The target is the UPF0102 protein SAMN05216586_10440 from Pseudomonadaceae.

Target sequence: MPHPTSRQQLGNLAERMAEQIMCNAGLSCLARNYRCRQGELDLVMRDGDTVVFVEVRYRQQSHWGSAAESVNRAKQHRLIHTAQHYLLNTPRLANQPCRFDVIAAEGDPSNPKSYHWIREAFTC

Starting nanobody, numbered sequentially along the chain: QLQLVESGGGLVQAGGSLRLSCTASGSPSVMGWFRQGPGKEREFVAYIDRDGRYIYYADSVKGRFTISRDNAKNTLYLQMNSLKSEDTAVYYCAAMPLDNRFKLVWGKGTRVTVSS

A model of the two together, with the target as the first chain:
Amino acid sequence: MPHPTSRQQLGNLAERMAEQIMCNAGLSCLARNYRCRQGELDLVMRDGDTVVFVEVRYRQQSHWGSAAESVNRAKQHRLIHTAQHYLLNTPRLANQPCRFDVIAAEGDPSNPKSYHWIREAFTC
Amino acid sequence: QLQLVESGGGLVQAGGSLRLSCTASGSPSVMGWFRQGPGKEREFVAYIDRDGRYIYYADSVKGRFTISRDNAKNTLYLQMNSLKSEDTAVYYCAAMPLDNRFKLVWGKGTRVTVSS
């Protein structure tokens, strides 16, 4: 029987904090934990006319650059296909610009200074 | 640029069948069907990924409609069985180009009327 892990609880907190950080920067939330058979999007945000697909990562290691590098090719592929699924189901947004961002949380996830926002973290 | 041309619409009696086609000029990745009934917003019907591995249907058509594609002919199909009056709509082909995987390109539509 698996234990509840502080990792899952910390991941959930990191997602809520990432959303708040992005909202404080002027973005609005379109979807949370969007899921299809191909994968999951942690957050879908709106930045003006741009749809922003967000991967939220929590790591105890302090290497800022490694959060973007840790989104491997298989994960990127699943994120791309899940984003396509989202846009097919929300077609009014499909002809607007979009990007993929990473919000990396390292150390204390309750501390806003633990967060690094990496815009356009990988190419589509 | 990617262009889509639908065909196969028409008048059909309830309970009948109809097959829609959509020919693409260009290189689509995902392709799908949408419809817009009288006085309604355009709604998702079905989509299929490039390899045919992932197929999705709206609940209202699941079990009655079958989406397929023939990449050699660059053509998308919608086989519509057990048609109901609520299936009356303009059916639109849609696709995302391979070189712009998040842009949704629309066809002109083909009208399907289901009479009782």

Every structure and effect described here is a computed prediction, with no confirmation by experiment.

Trial 1 makes the substitution F102L in the binder's CDR3 loop, where Phe102 rests against the target's Ile80, Ala83, Gln84, Leu87, Cys98, Phe100 and Cys124. With F102L on the binder, predicted binding is up from the start, and this variant becomes the baseline, the design that the next substitution builds on and is compared with. Leu102 fills the same largely hydrophobic pocket, trading Ile80 for the target's Phe53. Elsewhere, binder Ser29 gains a hydrogen bond to target Gln84, and binder Leu104 leaves target Pro91. A smaller, branched side chain may fit this pocket more easily than a ring.

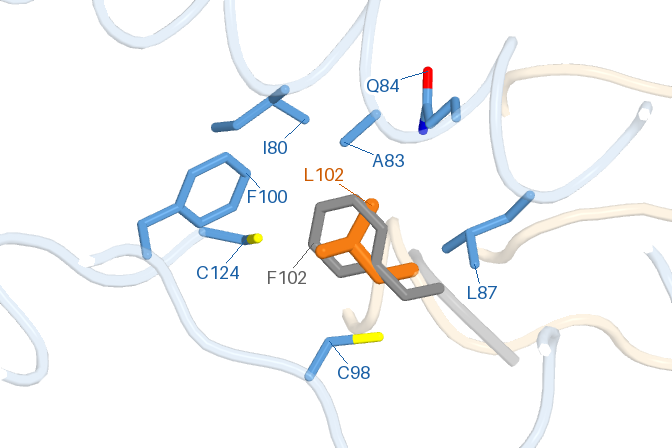
F102L, with the old side chain in gray, the new one in orange, and target Ile80, Ala83, Gln84, Leu87, Cys98, Phe100 and Cys124 in blue. Each close-up shows one of several predicted models, with close polar atoms joined by dashes; the discussion ignores those that don't recur across predictions.

Trial 2, Y54D, replaces a CDR2 tyrosine that lies against Arg37 and Gln38 in a target loop. The variant's predicted grip is far looser than before, so Tyr54 stays. No reliable binding arrangement emerges. Aspartate might seem a natural partner for arginine, but it probably cannot replace the broad surface of the ring.

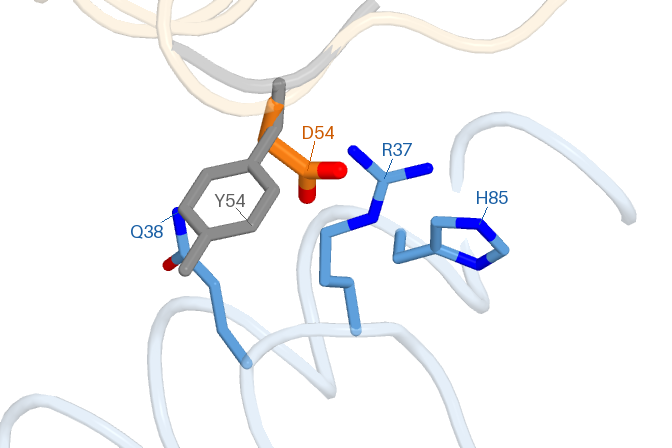
Y54D beside target Arg37, Gln38 and His85.

Trial 3 is M96D, near the start of CDR3, where methionine touches Gln84, Leu87 and Leu88 on a target helix. Modelled binding suffers badly, and the baseline stands. The variant cannot be placed with confidence, plausibly because burying a charge against leucines strips away its water and offers nothing in return.

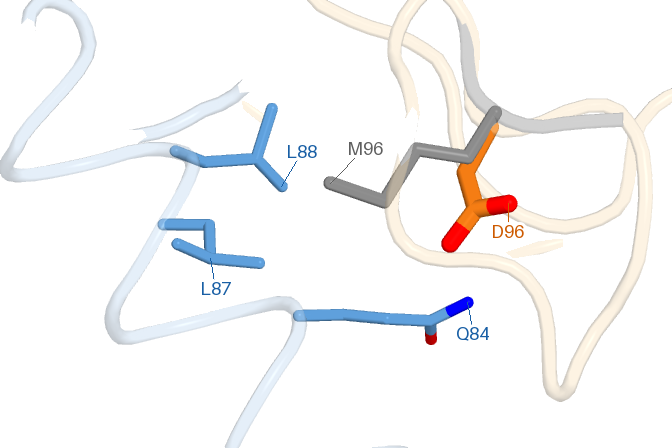
M96D, overlaid on the baseline pose, with target Gln84, Leu87 and Leu88.

Trial 4 tests Y47S at the edge of CDR2. Tyr47 hydrogen-bonds to the target's Gln38 and leans on its His85 and Leu88. Think of Y47S as a large downgrade to predicted binding, one that is not kept. Its contacts are uncertain, but serine is probably too short to bridge the target's loop and helix.

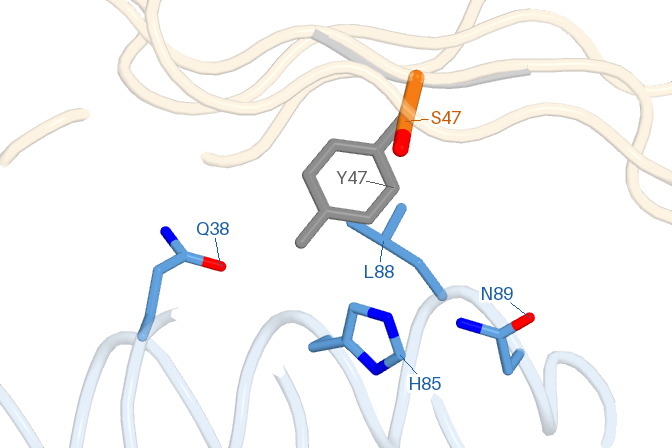
Y47S, overlaid on the baseline pose, with target Gln38, His85, Leu88 and Asn89.

Trial 5, S29L, changes the CDR1 serine that hydrogen-bonds to target Gln84. Under S29L, computed affinity moves sharply downward, and Ser29 remains. The prediction settles on no clear complex. Leucine's side chain cannot form that bond, and its bulk may crowd the helix.

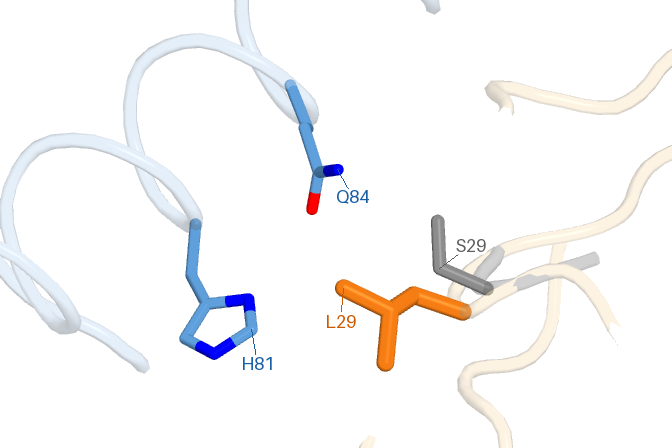
S29L, overlaid on the baseline pose, with target His81 and Gln84.

Trial 6 makes Y56R at the far end of CDR2. Tyr56 touches the target's Cys36 and His85 and hydrogen-bonds to its Gln38 and the backbone of its Arg37. With Y56R on the binder, predicted binding is far down from the baseline, which is retained. No trustworthy pose results. Arginine lacks the aromatic ring and may also be repelled by the target's Arg37.

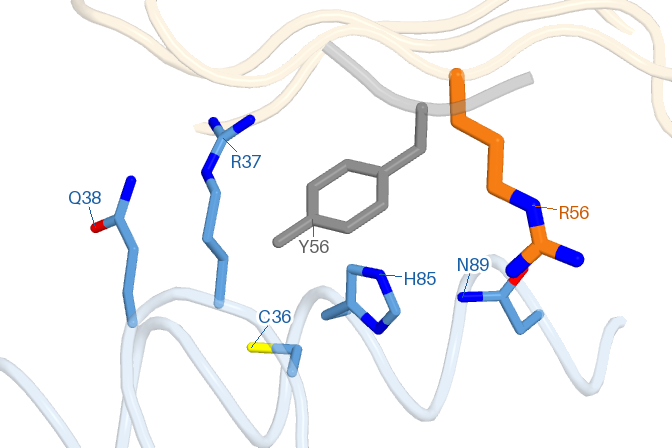
Y56R among target Cys36, Arg37, Gln38, His85 and Asn89.

Trial 7, D49K, reverses the charge of a CDR2 residue that only grazes target Gln38. The variant's modelled grip is about as tight as before, and the baseline keeps Asp49. Lys49 hydrogen-bonds to the target's Gln84 and to both the side chain and backbone of its His81. Meanwhile, binder Tyr47 switches its hydrogen bond from target Gln38 to His85, and the binder's Val30 and Tyr54 lose touch with target Gln84 and Arg37, respectively. Gains and losses appear to cancel, so new hydrogen bonds should be weighed against what shifts around them.

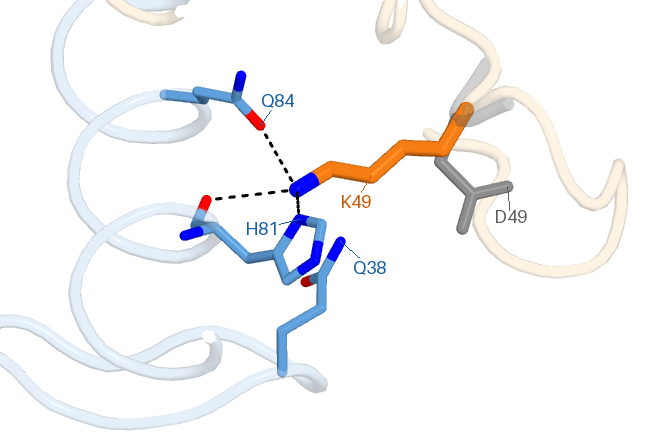
D49K with target Gln38, His81 and Gln84.

Trial 8 tests S29N, putting another polar residue in place of the serine bonded to target Gln84. Predicted binding suffers heavily, and the substitution is dropped. The complex is too uncertain to show new contacts. Since asparagine can form hydrogen bonds yet fares poorly, as leucine does, serine's small size or exact reach may be what matters.

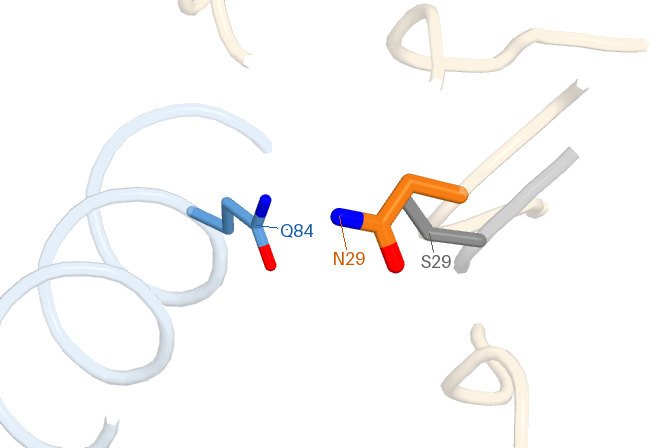
S29N next to target Gln84.

Trial 9 is R53N, at a CDR2 arginine with no consistent contact with the target. Think of R53N as roughly neutral for predicted binding, leaving the baseline as it is. Asn53 finds no lasting partner either, which likely explains why changing size and charge matters so little here.

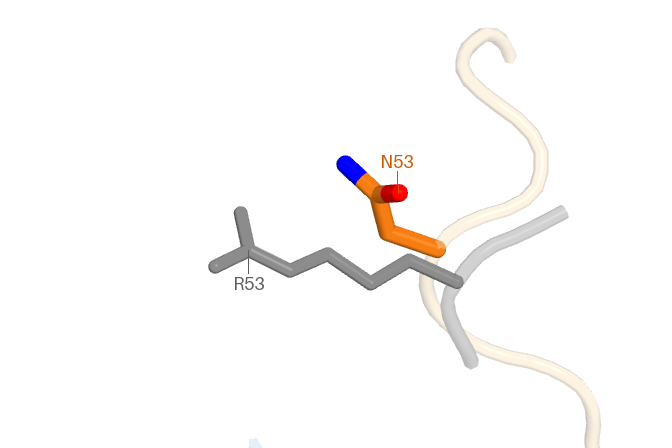
R53N, with no target residue near enough to be drawn.

Trial 10, Y47F, removes only the hydroxyl from the tyrosine that bonds to target Gln38 and rests on His85 and Leu88. Under Y47F, expected affinity moves steeply downward, so tyrosine stays. Although the ring survives, the binder has no dependable placement. This suggests that the hydroxyl matters in its own right, probably through hydrogen bonding.

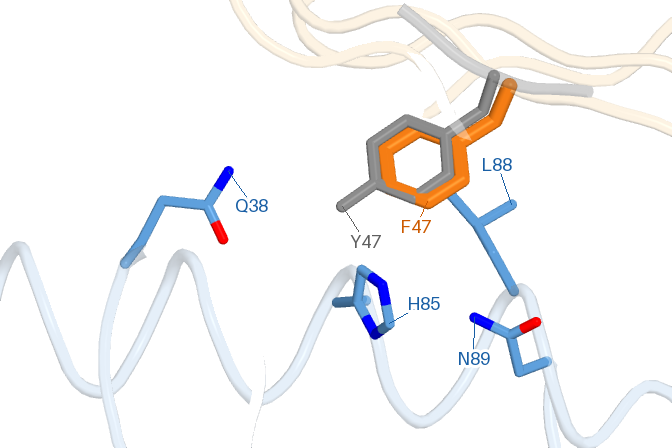
Y47F with target Gln38, His85, Leu88 and Asn89.

Trial 11 makes L102Y, in the pocket where leucine meets the target's Phe53, Ala83, Gln84, Leu87, Cys98, Phe100 and Cys124. With L102Y on the binder, computed binding is far below the baseline, and Leu102 is kept. The new contacts cannot be read reliably. Phenylalanine was accommodated here, so tyrosine's added hydroxyl may make it too long or too polar for the pocket.

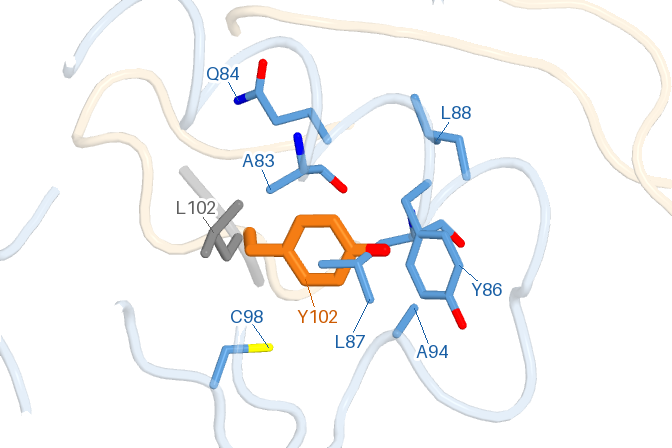
L102Y, overlaid on the baseline pose, with target Ala83, Gln84, Tyr86, Leu87, Leu88, Ala94 and Cys98.

Trial 12, K103L, alters the neighboring CDR3 lysine, which just brushes Asn95 in a target loop. The variant's predicted grip is much looser than before, and it is set aside. It adopts no convincing pose, and lysine's faint contact does not explain so large a loss.

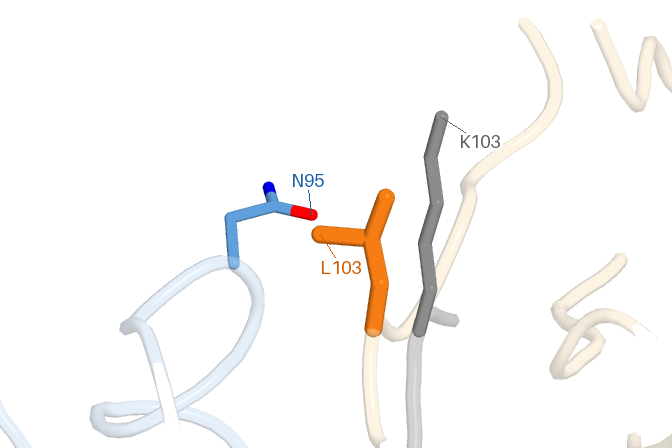
K103L near target Asn95.

Trial 13 tests D49S, at the aspartate on the fringe of target Gln38. Predicted binding improves, and D49S joins F102L in the baseline. Ser49 itself makes no persistent contact. However, binder Tyr47 adds a hydrogen bond to target His85 while keeping the one to Gln38, and binder Tyr56 loses contact with target Cys36. Lysine also removed the negative charge, with no net benefit, so the gain may come from a small, neutral residue letting Tyr47 reach both partners.

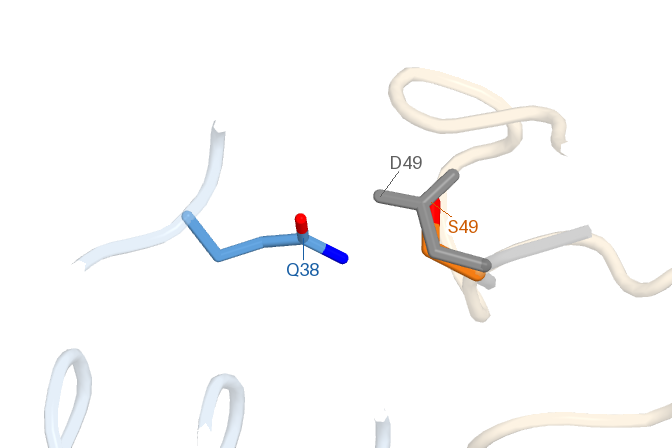
D49S near target Gln38.

Trial 14 repeats Y47S on the new baseline, where Tyr47 bonds to target Gln38 and His85 and lies against His85 and Leu88. Think of it again as a severe downgrade to modelled binding, and the baseline holds. No clear binding mode appears. Serine presumably still cannot span the gap, despite the change at binder position 49.

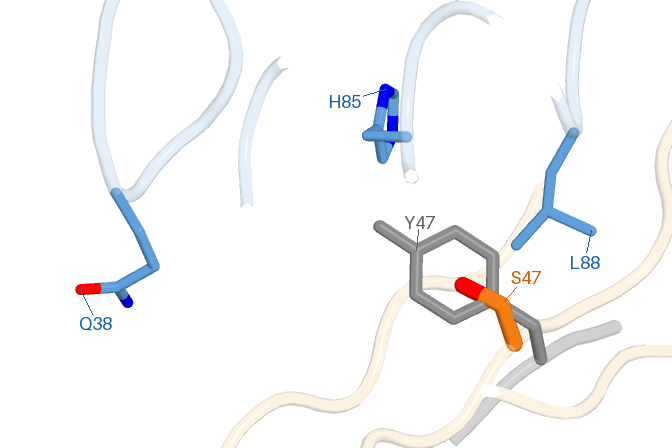
Y47S with target Gln38, His85 and Leu88.

Trial 15 is Y56E. Tyr56 now sits against the target's Arg37, Gln38 and His85, hydrogen-bonding to Gln38 and to both the backbone and side chain of Arg37. Under Y56E, predicted affinity moves far downward, and tyrosine is retained. The variant's position on the target is unresolved. With both charges faring badly here, loss of the ring and its hydroxyl is the likelier shared cause.

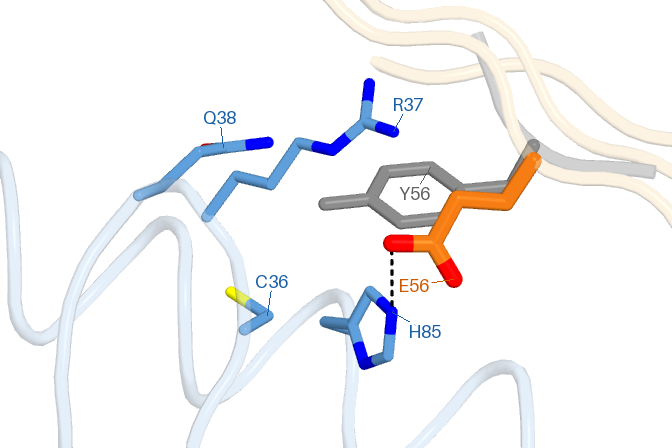
Y56E among target Cys36, Arg37, Gln38 and His85.

Trial 16, Y47R, puts a long hydrogen-bond donor in place of the tyrosine linking target Gln38 with His85 and Leu88. With Y47R on the binder, expected binding is down steeply, and the baseline is unchanged. The prediction gives no credible interface. Arginine has the reach, but a flexible, charged chain probably cannot mimic a hydroxyl held on a rigid ring.

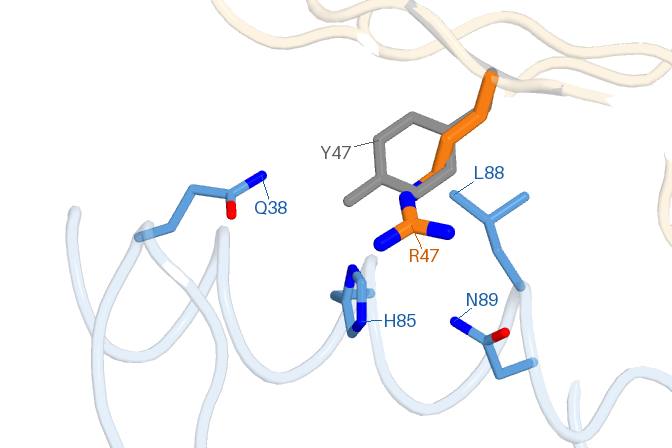
Y47R, overlaid on the baseline pose, with target Gln38, His85, Leu88 and Asn89.

Trial 17 makes R101P in CDR3, where Arg101 touches target Ile80 and uses its own backbone to hydrogen-bond to target Gln84. The variant's predicted grip is tighter than before, and R101P enters the baseline. Pro101 preserves both interactions and also nestles against target Cys124. Proline restricts the backbone, so it may steady the loop that presents Leu102 while adding nonpolar contact.

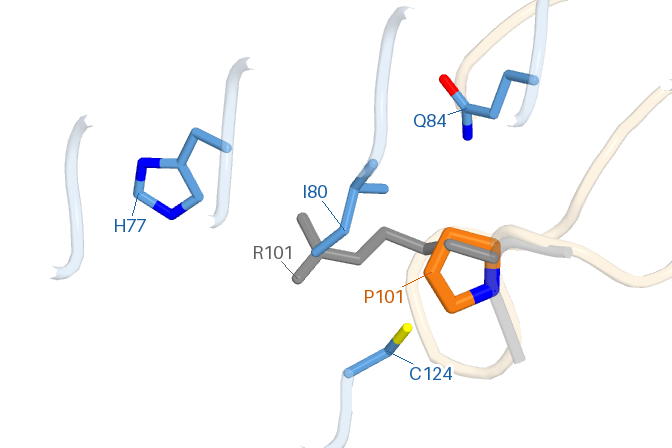
R101P with target His77, Ile80, Gln84 and Cys124.

The best design of the series is F102L+D49S+R101P. Its predicted binding is far better than that of the start, and its interface is modelled with confidence.

Final sequence: QLQLVESGGGLVQAGGSLRLSCTASGSPSVMGWFRQGPGKEREFVAYISRDGRYIYYADSVKGRFTISRDNAKNTLYLQMNSLKSEDTAVYYCAAMPLDNPLKLVWGKGTRVTVSS

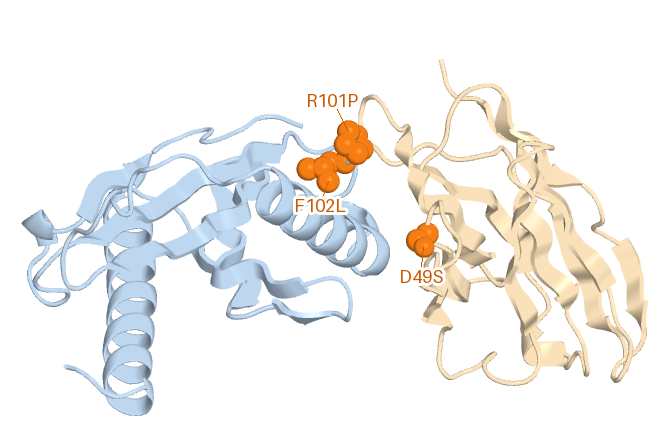
The whole final complex, with the target in pale blue, the binder in pale orange and the side chains changed by F102L+D49S+R101P as orange spheres.

Against this target, the predictions favor a binder that covers the helix running through Ile80, Gln84 and Leu88 with nonpolar side chains. Leucine is the best residue tried at binder position 102, in the pocket between that helix and the target's Cys98 and Phe100, and proline is preferred to arginine at 101. The binder's Val30, Phe34 and Met96 extend the cover around target Leu88, while the small Ser29 supplies a hydrogen bond to target Gln84.

Around the target's Arg37 and Gln38, the predictions favor tyrosines at binder positions 47, 54 and 56, with Tyr47 apparently needing both ring and hydroxyl. Serine suits binder position 49, and 53 accepts arginine or asparagine. The binder changes they disfavor are charged residues at 47, 54, 56 or 96, larger side chains at 29, tyrosine at 102, and leucine in place of Lys103, even though that lysine hardly meets the target.